Biochemist: The target is Activator of Hsp90 ATPase homolog 1-like protein, with this sequence: MGAARALELRAVTVDGLVEVVPYVDGRSLVDVVGRFESARGYSPAGAYGGLVPAFFRYGDAAHQWYGRGRVPAGGRAWVLACDCHEAGCWPFEVAVDADTTTVTWRDLTQPFRPEWDYSALGPFTFDRAQYDDAVRAVAHLFG

The starting minibinder is: SELMDLALEMFEAAHEKDPAAYKRTKALLKEKFTKAELQEAYEAVAASGEDPTLAEALLQVVLLH

Predicted structure:
């Protein structure tokens, strides 16, 4: 069991659009995933941005961060979107396992490259209360 | 059908990481078909179990319609 990580969801403006970018232990998840992909020779590498709330209409956004959204279904969530701003074009996907004490992102996947292996990158385990605070801080942007 | 051809084209655009083609095909699906027609197509693909990523792409268009 790894030490719990700290999640921060940061709202930034890119090309006139608000993006919500996850930071894990102070590092942008875009950078974390992109560096991992580059090191593995995966192409395209790092072709992500944060979720764009104006374009994220796949159900209740608060439920999405806990794996209870409809796209993706089955306890999964998109935590990054394509750098074109459309999540469905090139999302970064995780399985979300949430209980009363922790939230864990596992089974990290680029859905359009199932052969890309992210097992060495995750899982990421967060304190539940801290995760809830991070999600609450941006909830107003999604609805 | 034209709906399924466009849906496959949208999926292929994402697979090729071609955002211009992805956005264009998504817009055509929304313009040419009703939410009910898209929902029916989604349900058919989902029920087959053969291509869950295509089913998910169709659901995206349904939810954004």
């Amino acid at each position: 069991m790894g030490a719990a990580r700290a999640l921060e969801l940061r709202a930034v403006t890119v090309d006139g659009l608000v993006e919500v970018v996850p930071y894990v232990d102070g590092r942008s998840l875009v950078d974390v995933v992109g560096r991992f992909e580059s090191a593995r020779g995966y192409s395209p590498a790092g072709a992500y941005g944060g979720l764009v709330p104006a374009f994220f209409r796949y159900g209740d956004a608060a439920h999405q961060w806990y794996g209870r959204g409809r796209v993706p279904a089955g306890g999964r969530a998109w935590v990054l979107a394509c750098d074109c701003h459309e999540a469905g074009c090139w999302p970064f996907e995780v399985a979300v396992d949430a209980d009363t004490t922790t939230v864990t992102w596992r089974d990290l996947t680029q859905p359009f490259r199932p052969e890309w292996d992210y097992s060495a990158l995750g899982p990421f385990t967060f304190d539940r209360a801290q995760y809830d605070d991070a999600v609450r801080a941006v909830a107003h942007l999604f609805g | 059908s034209e709906l399924m051809d466009l849906a496959l084209e949208m999926f292929e655009a994402a697979h090729e990481k071609d955002p211009a083609a992805y956005k264009r095909t998504k817009a055509l699906l929304k313009e040419k078909f009703t939410k009910a027609e898209l929902q029916e197509a989604y349900e058919a693909v989902a029920a087959s179990g053969e291509d869950p990523t295509l089913a998910e792409a169709l659901l995206q268009v349904v939810l954004l319609h």

Structural biologist: All structures and effects on binding here are a prediction model's presumably reasonable guesses, not measurements.

Biochemist: With the starting design as our reference, what does A14G do?

Structural biologist: A14, in the binder's first helix, rests against the target's C89 and F112. With glycine, predicted binding is greatly reduced, and the binder has no reliable placement. Losing the methyl group may cost packing or loosen the helix.

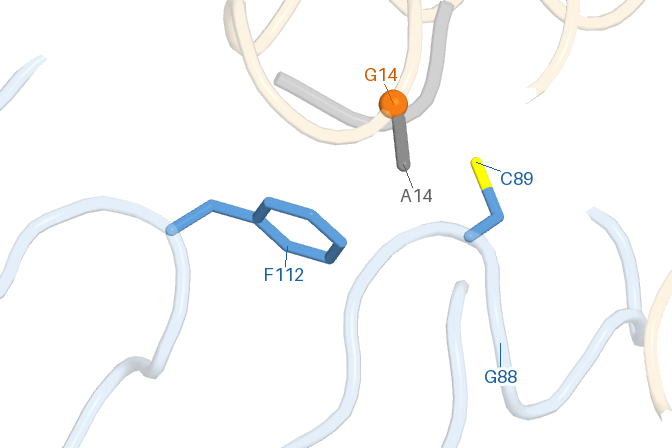
A14G beside target G88, C89 and F112, with the old side chain gray, the new one orange and target residues blue. These views use one predicted model apiece and draw its polar contacts as dashes; only those that persist from model to model count as bonds in the text.

Biochemist: What about L63S, in the fourth helix?

Structural biologist: The leucine lies against target Y58 and R70. Predicted binding is essentially unchanged, so we keep the reference. Serine only grazes target R57, Y58, R70 and V71, which suggests that leucine's bulk brings little net benefit.

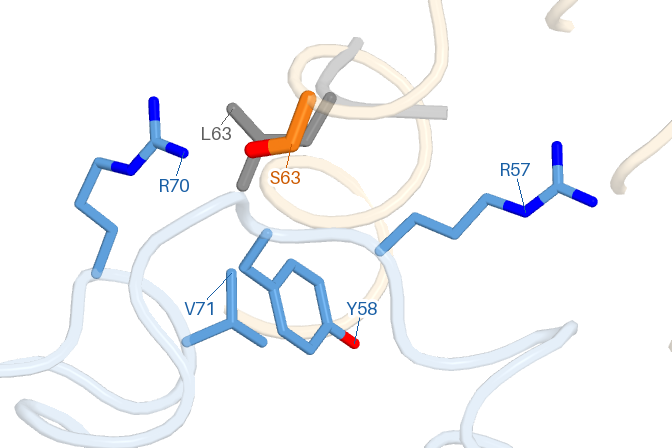
L63S with target R57, Y58, R70 and V71.

Biochemist: And H15V, back in the first helix?

Structural biologist: H15 hydrogen-bonds to the backbone of target R113. The variant comes out far behind in the prediction, with no dependable docking. Valine's side chain cannot make that bond, a likely reason.

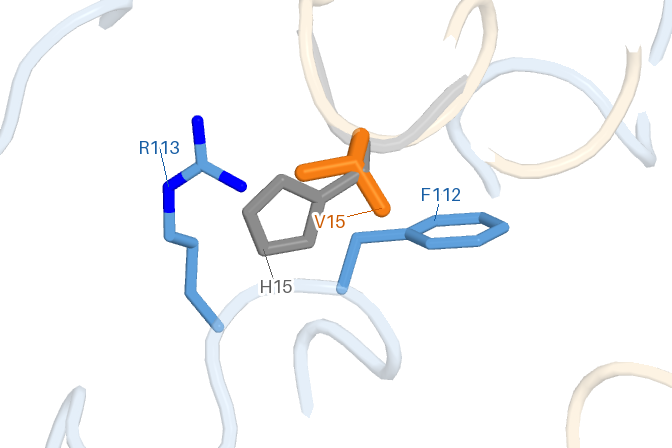
H15V overlaid on the reference pose, near target F112 and R113.

Biochemist: How does T53E fare?

Structural biologist: T53, in the fourth helix, touches target F112. The modelled interface deteriorates sharply, leaving the new contacts uncertain. A longer, charged side chain probably fits poorly beside that aromatic ring.

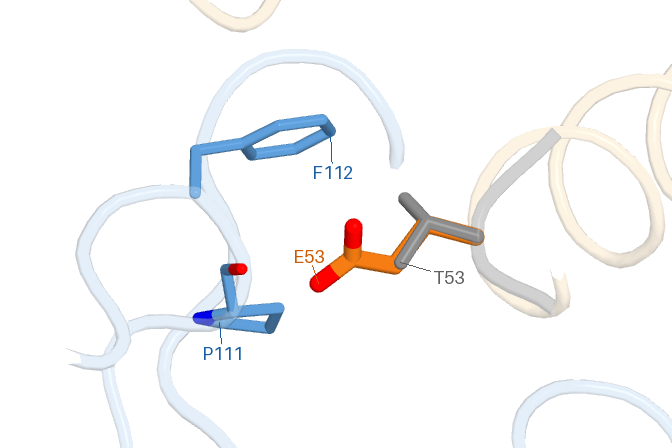
T53E overlaid on the reference pose, near target P111 and F112.

Biochemist: What happens with Y22W?

Structural biologist: Y22, in the second helix, sits against target E86, G88 and C89. The modelled interaction gets weaker, and no convincing arrangement emerges. Tryptophan's double ring may be too large for the space.

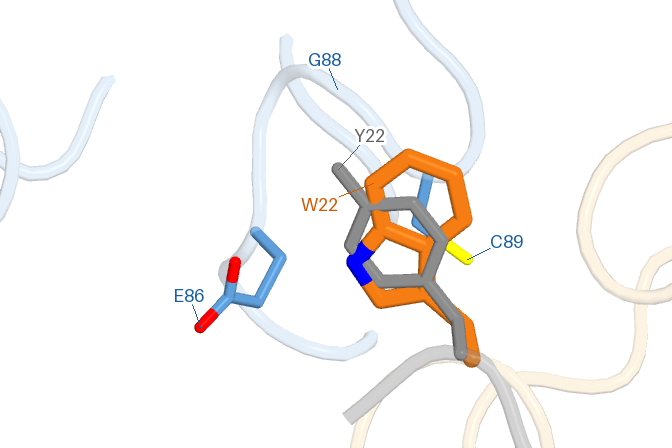
Y22W with target E86, G88 and C89.

Biochemist: And K17L?

Structural biologist: This binder loop lysine contacts target P44, C82 and W90 and forms a salt bridge with D83. Leucine is far inferior by the score, and the binder's position becomes uncertain. Hydrocarbon packing alone presumably cannot replace the charge pair.

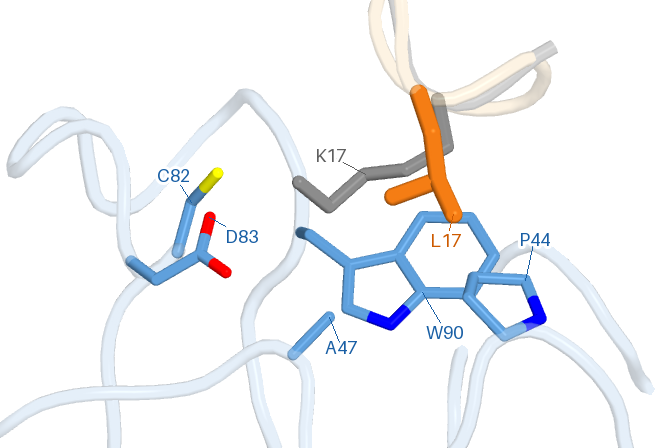
K17L overlaid on the reference pose, near target P44, C82, D83 and W90.

Biochemist: What does the change E56H do?

Structural biologist: E56, in the fourth helix, touches target V71 and P72 and lies near the similarly charged E93. Predicted binding is much reduced, with no trustworthy placement. Removing a repulsion might have been expected to help, so the contacts do not readily explain this.

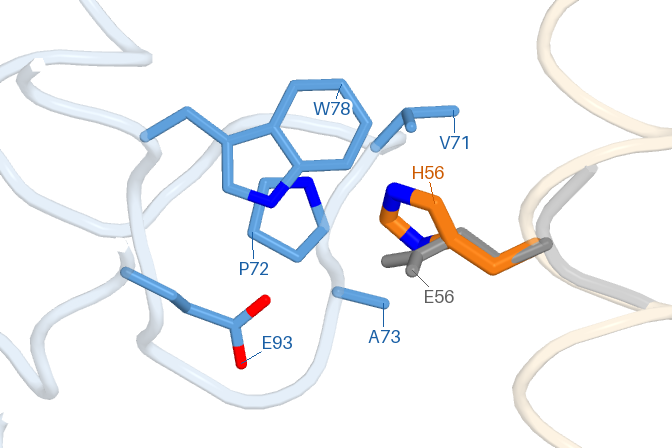
E56H overlaid on the reference pose, near target V71, P72, W78 and E93.

Biochemist: How about Y22T?

Structural biologist: The reference still has its tyrosine against target E86, G88 and C89. Threonine comes out far behind in the prediction and yields no clear docking. Its short, branched side chain probably cannot cover the surface the ring covers.

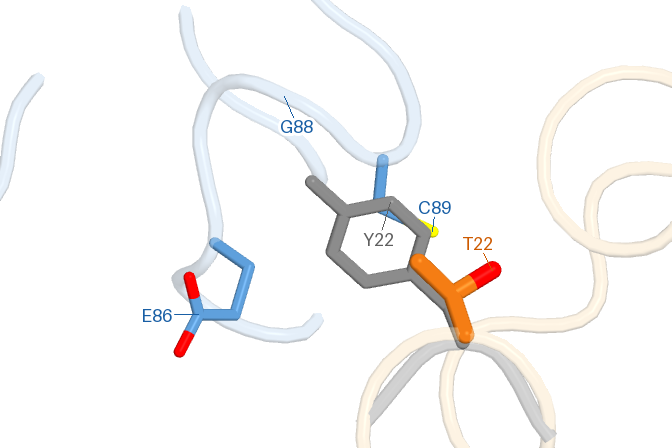
Y22T overlaid on the reference pose, near target E86, G88 and C89.

Biochemist: And Y22F?

Structural biologist: This removes the hydroxyl from the same ring on target E86, G88 and C89. The modelled interface improves, and the variant becomes the reference. Phenylalanine keeps those contacts. Binder H15 now touches target F112, and binder K26 lies against target E86 and hydrogen-bonds to the A87 backbone, while binder L64 loses target R57. The site seems to prefer a nonpolar ring of this size.

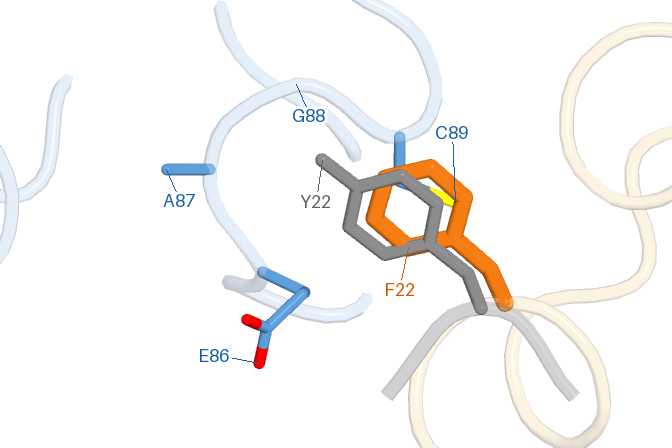
Y22F with target E86, A87, G88 and C89.

Biochemist: With F22 in place, what does P19F do?

Structural biologist: P19, in the second helix, meets target C84. The modelled interaction gets much weaker, and the complex is poorly defined. Phenylalanine may crowd the target loop, or proline may be needed to shape the start of the helix.

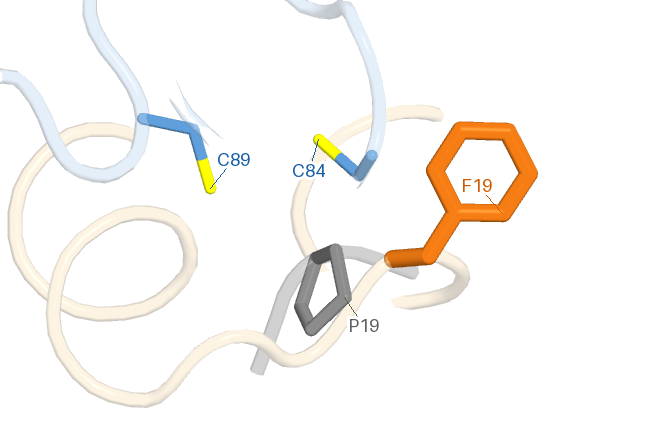
P19F overlaid on the reference pose, near target C84 and C89.

Biochemist: What about L59S?

Structural biologist: L59, in the fourth helix, leans on target V71. Serine is inferior by the score, with no reliable placement. A small polar residue likely gives up a useful hydrophobic contact.

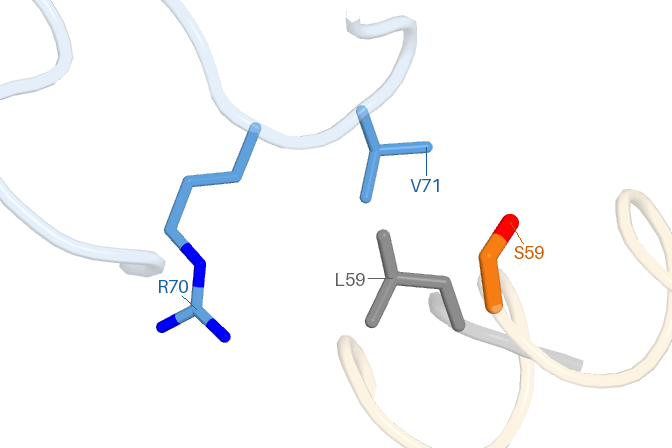
L59S overlaid on the reference pose, near target R70 and V71.

Biochemist: How does H15Q compare?

Structural biologist: Here H15 touches target F112 as well as bonding to the R113 backbone. Predicted binding is reduced. Glutamine keeps the bond but loses the F112 contact, and binder K26 loses its packing with target E86 and its bond to A87. Together with valine, this suggests that both the hydrogen bond and histidine's ring matter.

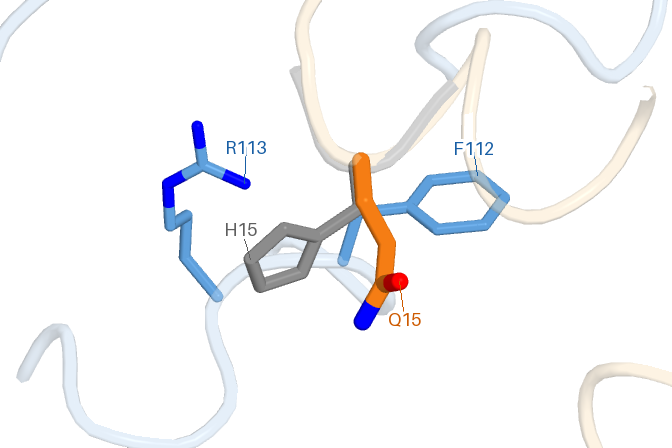
H15Q with target F112 and R113.

Biochemist: And F22H?

Structural biologist: F22 covers target E86, G88 and C89. With histidine the modelled interface deteriorates badly, and its contacts cannot be assigned with confidence. A ring alone is apparently insufficient when it is smaller and more polar.

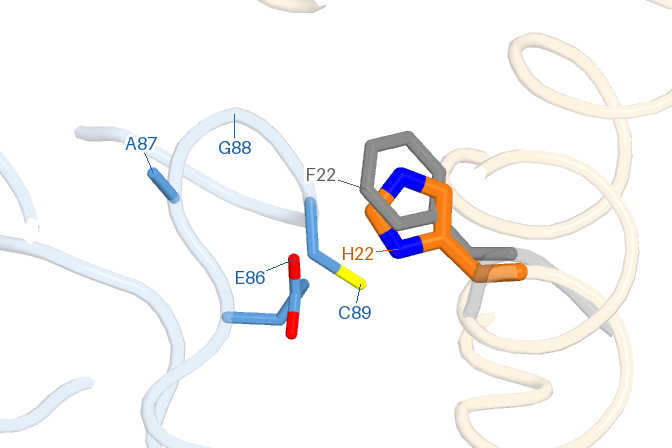
F22H overlaid on the reference pose, near target E86, A87, G88 and C89.

Biochemist: What happens with K26R?

Structural biologist: K26, in the second helix, lies against target E86, forms a salt bridge with it and bonds to the A87 backbone. Arginine comes out behind in the prediction. It keeps the salt bridge but hydrogen-bonds to target Y58 instead. Binder Q60 and L64 gain contacts with target Y58 and R57 respectively, while binder F22 loses target E86. Lysine's shape seems to count along with its charge.

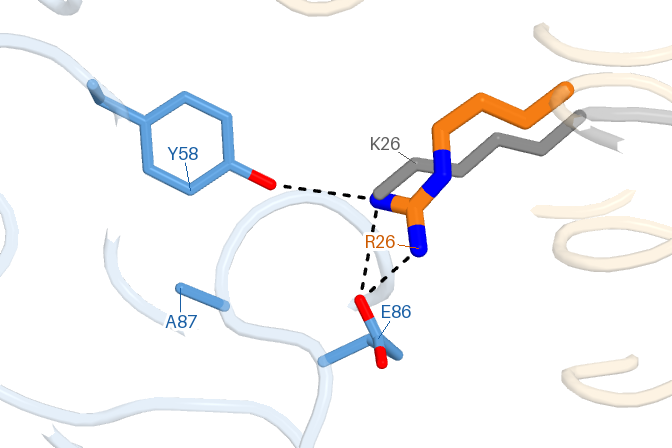
K26R with target Y58, E86 and A87.

Biochemist: How does A14I fare?

Structural biologist: In this reference, A14 rests on target F112 alone. The variant is far inferior by the score and has no convincing docking. Isoleucine is probably too bulky so close to the target.

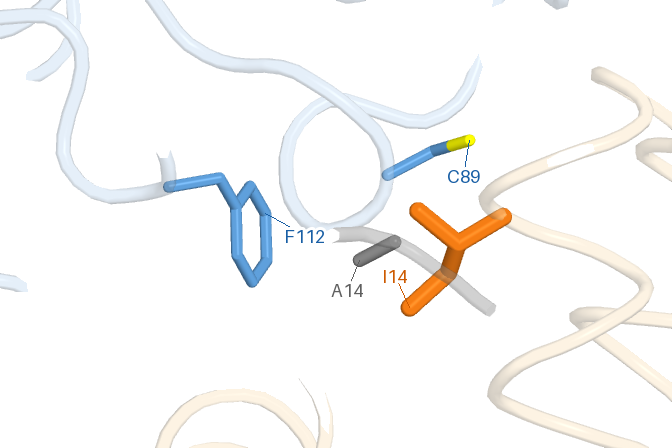
A14I with target C89 and F112.

Biochemist: And A14G on this reference?

Structural biologist: That removes the methyl group touching target F112. Predicted binding is improved, so G14 joins F22 in the reference. Glycine only brushes target C89, W90 and F112. The same change fares very poorly alongside Y22, so its effect depends on binder position 22. Perhaps phenylalanine seats the binder in a way that favors less bulk here, though the contacts do not establish that.

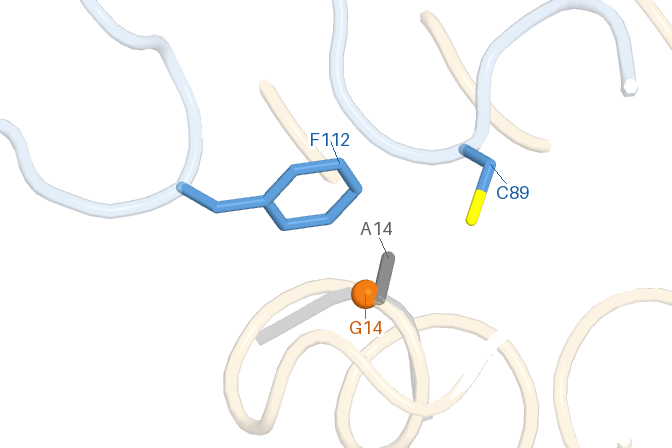
A14G with target C89 and F112.

Biochemist: What does T53L do?

Structural biologist: T53 now touches target P111 and F112 and hydrogen-bonds to the P111 backbone. The modelled interaction gets much weaker. Leucine still touches P111 but loses the bond and F112, although binder K23 gains a bond to the backbone of target C84. Threonine's small size and hydroxyl probably both suit this spot, and glutamate likewise offers neither.

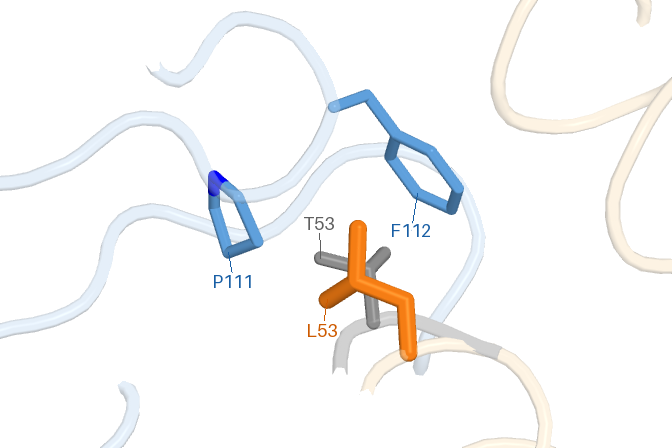
T53L with target P111 and F112.

Biochemist: How about L63V?

Structural biologist: L63 lies against target Y58 and R70. Valine comes out far ahead in the prediction and enters the reference. It keeps both contacts and adds target V71. Binder F22 trades target E86 for F112, and binder E56 reaches target W78. Meanwhile, binder K26 loses its bond to target A87, and binder K35 approaches the like-charged target R70. A compact hydrophobic group may let the interface settle while supplying packing that serine lacks.

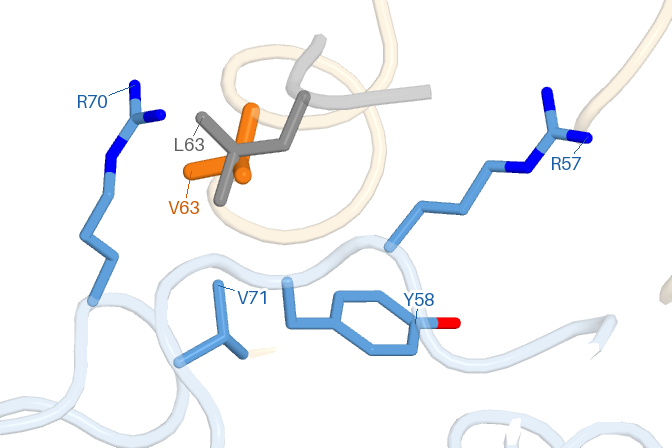
L63V with target R57, Y58, R70 and V71.

Biochemist: And T53L with V63 present?

Structural biologist: T53 still contacts target P111 and F112 and bonds to the P111 backbone. The modelled interface again deteriorates sharply, so threonine stays. Leucine touches target P111 and P114, which apparently cannot make up for losing the hydrogen bond and F112.

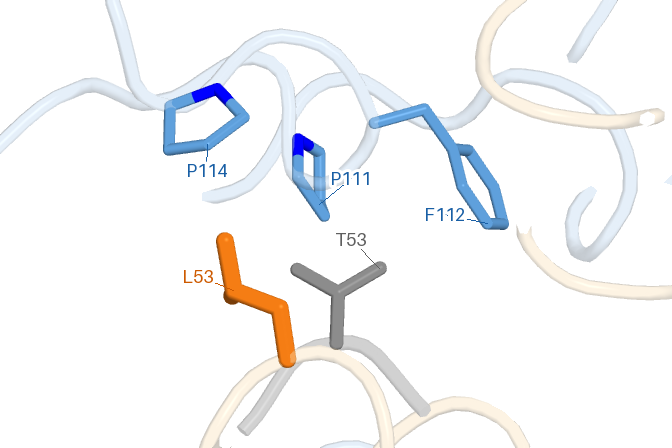
T53L with target P111, F112 and P114.

Biochemist: Which design is best overall?

Structural biologist: The one carrying A14G, Y22F and L63V. It is far superior to the start by the score, and its interface is predicted with confidence. Its sequence is: SELMDLALEMFEAGHEKDPAAFKRTKALLKEKFTKAELQEAYEAVAASGEDPTLAEALLQVVVLH

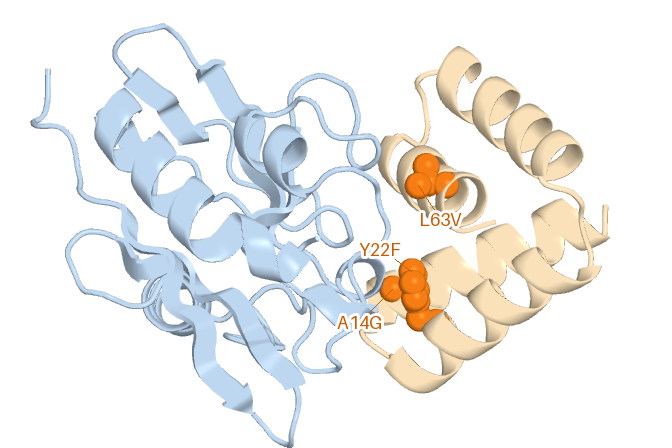
The final complex, with the target pale blue, the binder pale orange and side chains that differ from the start as orange spheres.

Biochemist: So what does this target want from a binder?

Structural biologist: The predictions favor closely fitted packing with well-placed polar contacts. Along the target's D83 to C89 stretch, they favor binder lysines at 17 and 26 to pair with target D83 and E86, proline at 19 and phenylalanine at 22. At the target's P111 to R113 loop, they favor binder H15 and T53, whose side chains hydrogen-bond to its backbone. Binder position 14 does best when tiny, with glycine preferred alongside F22 but alanine alongside Y22.

Around target Y58, R70 and V71, the preference is for hydrophobic binder residues, leucine at 59 and the more compact valine at 63. Binder E56 is worth keeping despite the nearby negative charge. Binder F11, K23, Q60 and L64 also contact the target, but no variant tests them.

The predictions argue against bulk at binder positions 14 and 19, a larger or more polar residue at 22, arginine at 26, serine at 59, and giving up the polar contacts at 15, 17 and 53.